# Side-chain replacements in a minibinder against a bacterial ApaG domain-containing protein

The target was a bacterial ApaG domain-containing protein: METRPNYVIKRPLSNTANGLRVTVDRLVHQPDVLTSPDRPHCFAYHITIHNDGDDQVTIRGRKWVVTEASGEVTAVEGDGVVGEFPEISAGEHFSYNSFHVIRSNRAMAEGSYLGINENGAPVVVRIPPFELVVPEPDIGYC

The starting minibinder was: MYKIGQKFILKIGDIEIEPIFIENEGLLAIKVTIRRIEGNKATILKIYVFPISDVLTKFLEENIPKEQLEAVKKAIEELLKQ

In silico complex, binder last:
């Protein structure tokens, strides 16, 4: 895969827990997306949740914490993922993208998913932490 | 110029399109859901979220299969005119 200037990570990030494997497949700076003036930097993230376990898992919630270089923190917690409750059969996966908007040129994103397996037991998996870094201009001066 | 609600859902095989508001980010977006349909059961495989922006067409072209692209673009255009 050819690396484009707006791709922030060079290879997927991964974390595994409780039979779930979360990969951050792509992170893309989106300079052409118009955002509010106070948070001008948009990043699209692409995630796959793999069910490497033996039981079906329904994703019930997510949590995100984004920490700006300034120290400002934005935390989000809620039901589902992008308005849905994906049911992921054993050996299957679910993929989605969404985005974060930030004020600073750099921030750290971290989070987790909460699922319930078919036996009613909760499962939690962390999202691999990743930086949201506005790329420096390609023309080479400051 | 945009009405929030379920005014349009395009169901062409395994693709559905819905406008959403991403409250945490303060952004209007188009949610595209891809399902695998097996009899009466539908399983969500993938969700794309595209911010409504000048580059929306480019995002659609990069992610939506070519055979469905024109129908999806037309449906989104009609949705955004409301």
């Amino acid at each position: 895969m050819e690396t484009r200037p707006n791709y922030v990570i060079k290879r997927p990030l991964s974390n595994t827990a409780n039979g779930l494997r979360v990969t951050v497949d792509r992170l893309v700076h989106q300079p052409d997306v118009l955002t509010s003036p106070d948070r001008p930097h948009c990043f699209a993230y692409h995630i796959t949740i793999h069910n490497d376990g033996d039981d079906q898992v329904t994703i019930r919630g997510r949590k995100w914490v984004v920490t700006e270089a300034s120290g400002e923190v934005t935390a989000v917690e809620g039901d589902g993922v992008v308005g849905e409750f994906p049911e992921i059969s054993a050996g299957e996966h679910f993929s989605y993208n969404s985005f974060h908007v930030i004020r600073s040129n750099r921030a750290m994103a971290e989070g987790s998913y909460l699922g319930i397996n078919e036996n009613g037991a909760p499962v939690v998996v962390r999202i691999p932490p990743f930086e949201l870094v506005v790329p420096e201009p390609d023309i080479g001066y400051c | 110029m945009y009405k929030i609600g379920q005014k349009f859902i395009l169901k062409i095989g395994d693709i559905e399109i819905e406008p959403i508001f991403i409250e945490n980010e303060g952004l209007l977006a188009i949610k595209v859901t891809i399902r695998r349909i097996e009899g009466n059961k539908a399983t969500i495989l993938k969700i794309y979220v595209f911010p409504i922006s000048d580059v929306l067409t480019k995002f659609l072209e990069e992610n939506i299969p070519k055979e469905q692209l024109e129908a999806v673009k037309k449906a989104i255009e009609e949705l955004l005119k409301q």

None of these binders was made or assayed, so all structures and effects on binding are predictions.

Trial 1. Glu62→Asp, in the binder's helix, was expected to leave affinity about the same. Glu62 had formed a salt bridge with target Arg4, whereas the shorter aspartate only grazed target Arg26, suggesting that the bridge was dispensable. The starting design remained the baseline.

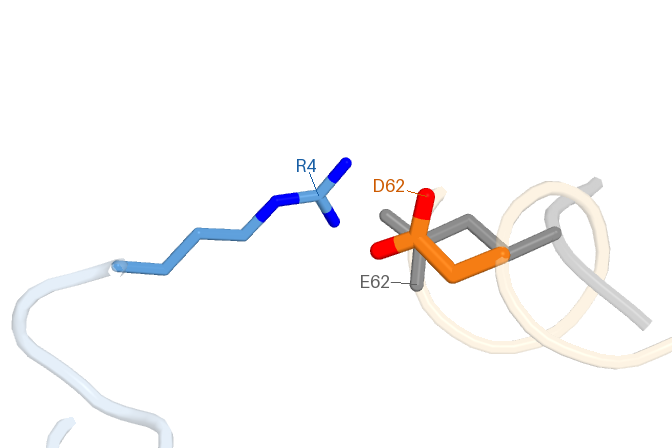
Glu62→Asp near target Arg4, with the old side chain in gray, the new one in orange and the target residue in blue. Throughout, dashed lines are the polar contacts of just the one model drawn; only those that persist from model to model count as bonds in the text.

Trial 2. The helix replacements Glu62→Asp/Asn63→Thr were favored by the calculation, and both entered the baseline. Since Asp62 alone had been neutral, the gain pointed to Thr63, alone or in combination. The contacts offered no explanation: threonine, like asparagine, merely brushed target Arg26, and the Arg4 bridge was again lost.

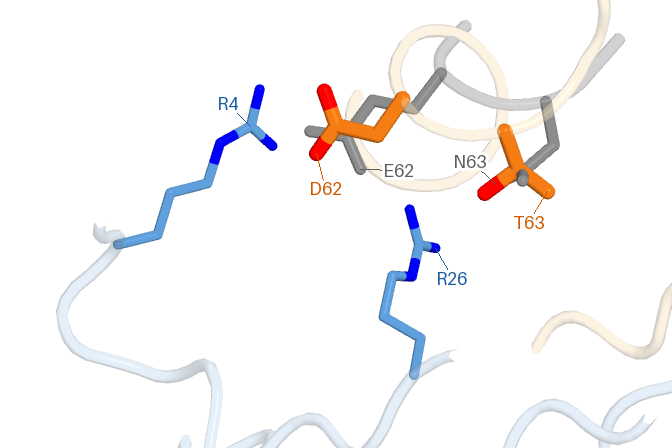
Glu62→Asp/Asn63→Thr with target Arg4 and Arg26.

Trial 3. Val49→Pro/Phe59→Tyr, in strand 4 and the helix, was expected to reduce affinity greatly, and yielded no reliable binding pose. Val49 had hydrogen-bonded through its backbone to target Asn97, while Phe59 had rested on target Gln30 and Val33. Proline lacks a backbone NH and often disrupts strands, although this trial alone could not separate the two replacements.

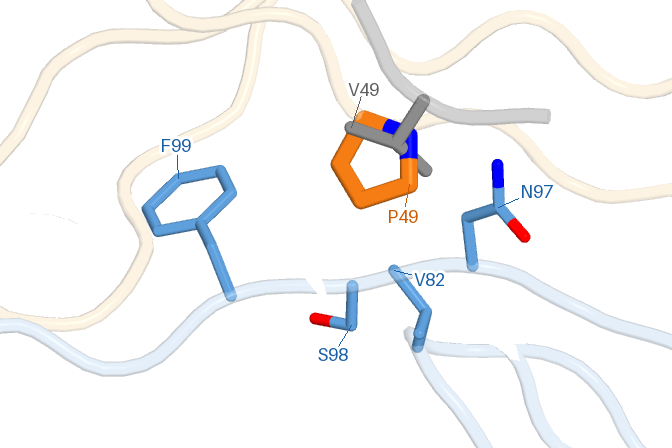
Val49→Pro with target Val82, Asn97, Ser98 and Phe99.

Trial 4. Phe59→Tyr alone was expected to enhance affinity and was carried forward. The tyrosine lay against target Val28, Gln30, Ala44 and His46 and hydrogen-bonded to His46 and Asn97, so its hydroxyl plausibly suited this partly polar patch. The result also implicated proline in the previous trial's setback.

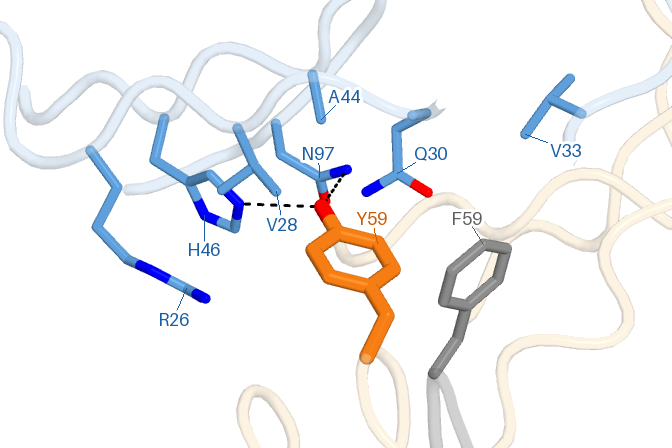
Phe59→Tyr among target Val28, Gln30, Val33, Ala44, His46 and Asn97.

Trial 5. Glu25→Thr/Val49→Thr, in a loop and strand 4, made no appreciable difference to the calculation and was not kept. Thr25 still touched target Val101 but gave up glutamate's salt bridge to Arg39 and its contacts with Phe99 and His100. Thr49 added hydrogen bonds to target Asn97, so a gain may have offset a loss.

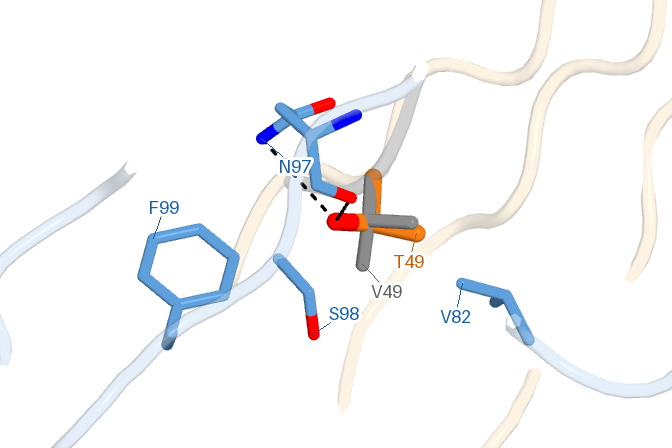
Val49→Thr with target Val82, Asn97, Ser98 and Phe99.

Trial 6. Leu27→Trp, in strand 3, was strongly disfavored by the calculation. Leucine had nestled against target Phe99 and Val101, but the tryptophan variant could not be placed with confidence. The indole was probably too bulky for that hydrophobic spot.

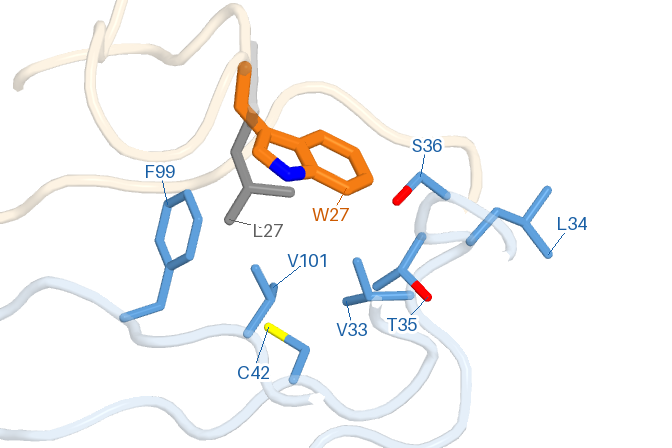
Leu27→Trp near target Thr35, Phe99 and Val101.

Trial 7. In strand 4, Ile44→Tyr/Ile47→Leu was expected to hurt badly. Both isoleucines had leaned on target Glu84 and Phe94, and the backbone of Ile47 had paired with target Ser95 and Asn97. No dependable pose remained. Losing β-branched side chains, which favor strands, or adding bulk could have been responsible, but neither replacement was isolated.

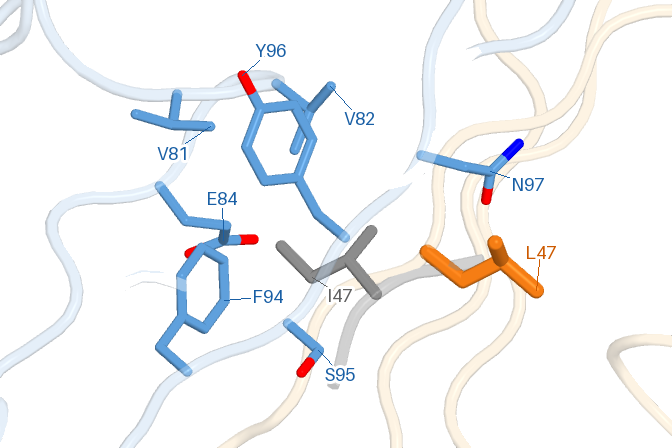
Ile47→Leu laid onto the earlier design's pose, near target Val82, Glu84, Phe94 and Asn97.

Trial 8. Glu25→Lys/Lys31→Thr, in a loop and strand 3, was expected to reduce affinity sharply. The original residues had formed salt bridges with target Arg39 and Glu84, respectively. Both bridges vanished and the binder shifted, leaving Lys25 against target Glu72 and Thr31 against Phe99. Lost charge pairing was a likely cause, with each replacement's share unknown.

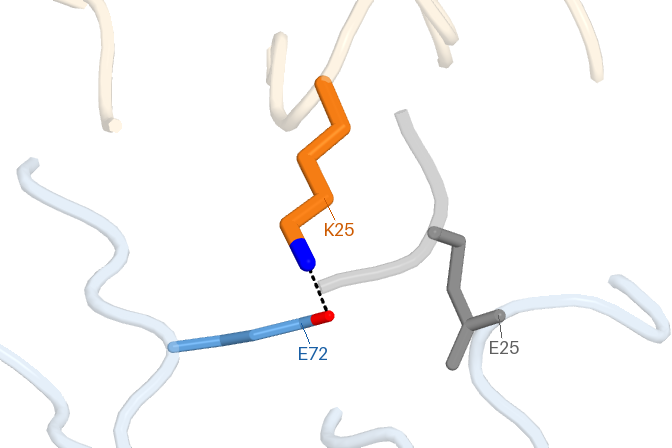
Glu25→Lys near target Glu72, with the old binder laid onto the new pose.

Trial 9. Val49→Asp, in strand 4, was expected to enhance affinity greatly and joined the baseline. Aspartate kept valine's contact with target Phe99, paired backbone to backbone with Asn97 and added a hydrogen bond to Ser98. The binder shifted, and its Asn24 and Glu25 gained hydrogen bonds to target Ser98 and His100, respectively. This polar network apparently outweighed the contacts lost, including a salt bridge to target Glu92.

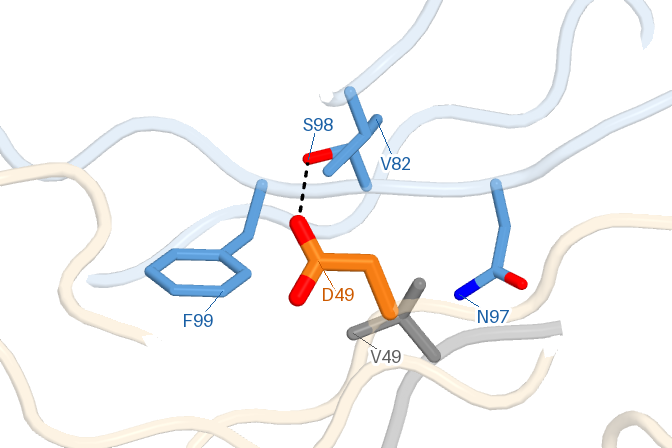
Val49→Asp with target Val82, Asn97, Ser98 and Phe99.

Trial 10. Phe50→Tyr, in strand 4, was neither favored nor disfavored by the calculation, and the baseline stood. Both rings only skimmed target Asn97 and Phe99, which seemed to leave the added hydroxyl little to do.

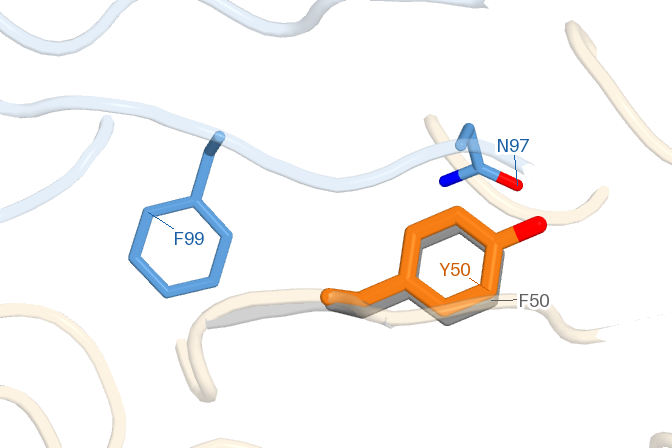
Phe50→Tyr with target Asn97 and Phe99.

Trial 11. Arg35→Asn, in strand 3, was expected to hurt severely. Arginine had formed a salt bridge with target Glu84, while the short, neutral asparagine found no lasting partner on the target. Binder Asn24 also lost its hold on target Ser98 and Phe99. Position 35 appeared to need reach, positive charge or both.

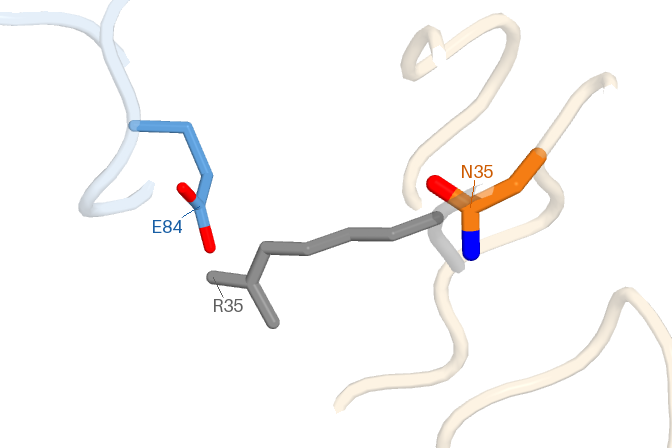
Arg35→Asn with target Glu84.

Trial 12. With Tyr48→His, in strand 4, predicted affinity hardly moved, and the replacement was not adopted. Histidine hydrogen-bonded to target Asn97, which tyrosine had scarcely reached. However, binder Asp49 lost a backbone hydrogen bond to the same residue, perhaps making this an even trade.

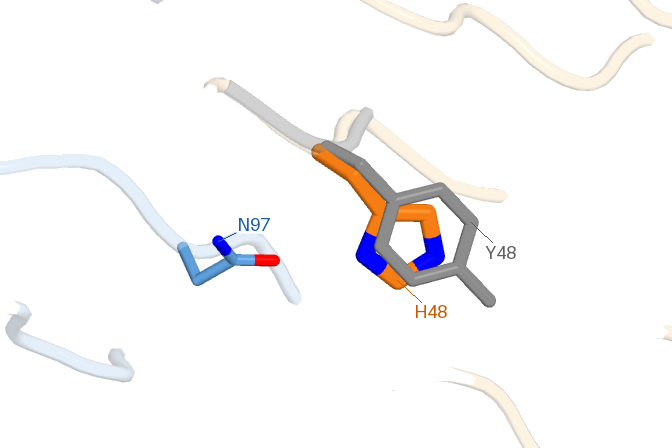
Tyr48→His with target Asn97.

Trial 13. Lys31→Tyr/Thr33→Tyr, in strand 3, was heavily disfavored by the calculation and gave no trustworthy pose. Lys31 had formed a salt bridge with target Glu84 and a hydrogen bond to the Val82 backbone, while Thr33 had hydrogen-bonded to Glu84. Two large, neutral rings probably fitted poorly around that carboxylate.

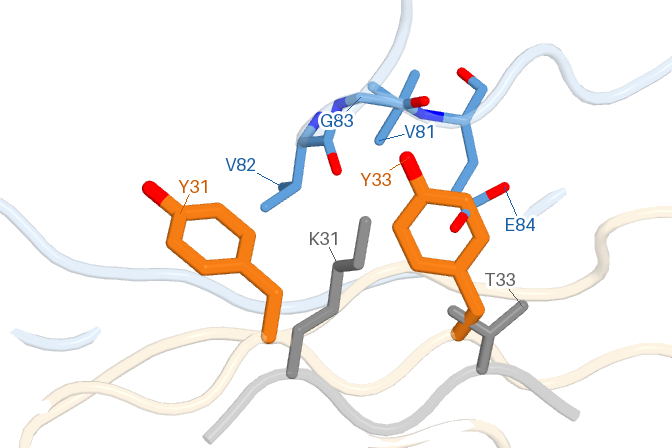
Lys31→Tyr/Thr33→Tyr laid onto the earlier design's pose, near target Val81, Val82, Gly83 and Glu84.

Trial 14. Phe50→Leu, in strand 4, was expected to reduce affinity. Neither side chain had much contact with the target, so direct packing did not explain the result. Binder Lys58 and Thr63 lost contacts with target Asp32 and His46, respectively. An aromatic ring here may have helped position the helix, although the Lys58 bridge had also disappeared with the tolerated tyrosine.

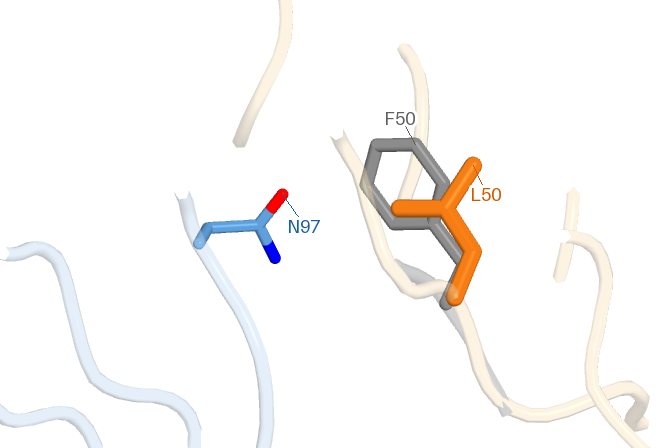
Phe50→Leu with target Asn97.

Trial 15. Ile47→Val, in strand 4, was expected neither to help nor to hurt, and isoleucine stayed. Valine let go of target Val81 and Val82 but retained the packing against Glu84 and Phe94 and the backbone pairing with Asn97. A smaller β-branched residue seemed sufficient.

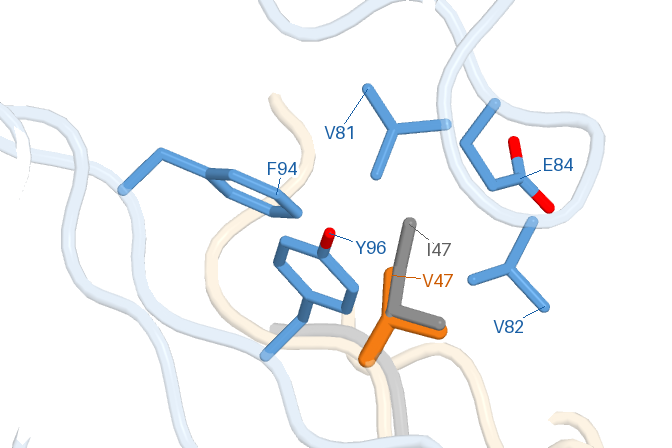
Ile47→Val among target Val81, Val82, Glu84, Phe94 and Tyr96.

Trial 16. Asp49→Asn/Val55→Met, in strand 4 and the following loop, left expected affinity essentially unchanged and was not carried forward. Asparagine preserved the hydrogen bonds to target Asn97 and Ser98, and methionine sat against target Asp32 as valine had. Unless methionine masked a loss, hydrogen bonding seemed more important than charge at position 49.

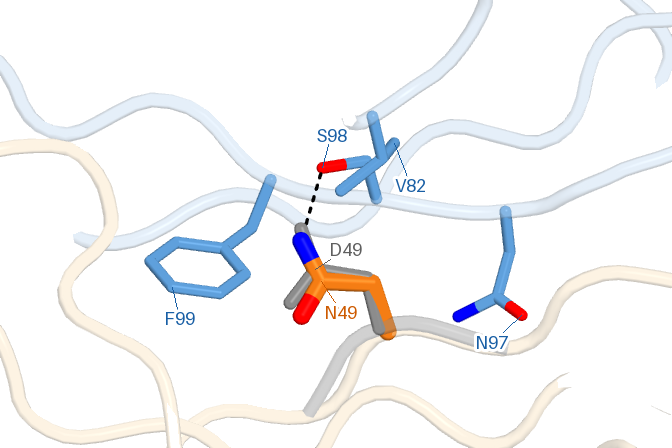
Asp49→Asn with target Val82, Asn97, Ser98 and Phe99.

Trial 17. Lys31→Tyr alone was expected to reduce affinity drastically, with no convincing pose. It removed the charged side chain that had engaged target Glu84 and the Val82 backbone. This replacement was therefore enough to reproduce the outcome of trial 13, leaving the effect of Thr33→Tyr unknown.

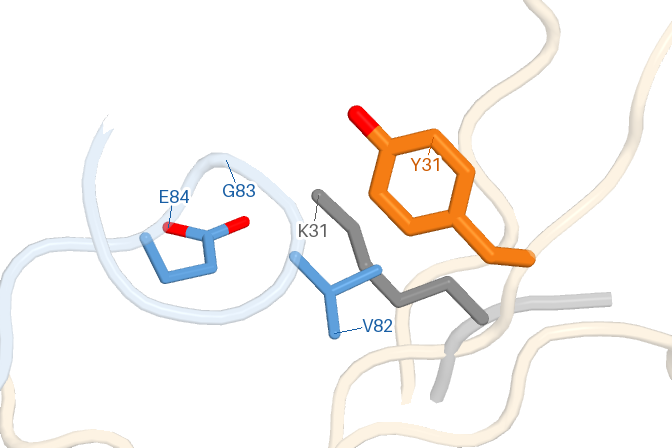
Lys31→Tyr laid onto the earlier design's pose, near target Val82, Gly83 and Glu84.

Trial 18. Asp49→Leu, in strand 4, was strongly disfavored by the calculation. Leucine still touched target Ser98 and Phe99, but the hydrogen bonds to Asn97 and Ser98 disappeared and the binder moved. Hydrophobic contact apparently could not substitute for them.

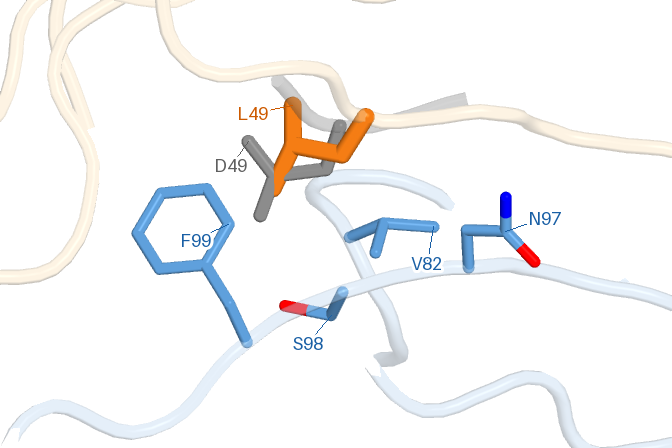
Asp49→Leu with target Val82, Asn97, Ser98 and Phe99.

The best design came from trial 9, carried Val49→Asp/Phe59→Tyr/Glu62→Asp/Asn63→Thr, and was strongly favored over the start by the calculation: MYKIGQKFILKIGDIEIEPIFIENEGLLAIKVTIRRIEGNKATILKIYDFPISDVLTKYLEDTIPKEQLEAVKKAIEELLKQ

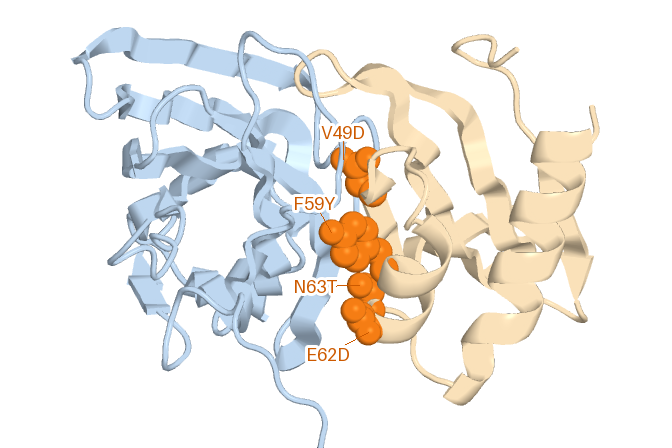
The final complex, with the target in pale blue, the binder in pale orange and side chains that differ from the start as orange spheres.

Against this target, the predictions favored a binder whose strand 4 paired with the target strand around Asn97. Binder position 49 did best with a short polar side chain that hydrogen-bonded to target Ser98: aspartate, or probably asparagine. Hydrophobic support came from Leu27 against target Phe99 and Val101, and from Ile44 and isoleucine or valine at 47 against target Phe94. Around target Glu84, the calculation preferred the long, positive binder residues Lys31 and Arg35.

The predictions also favored an aromatic residue at binder position 50 and, in the helix, Tyr59 and the Asp62/Thr63 pair, although Tyr59's hydrogen bonds did not persist in the final model. They argued against proline or leucine at 49, tryptophan at 27, leucine at 50, the Tyr44/Leu47 combination, and removing either positive charge beside target Glu84.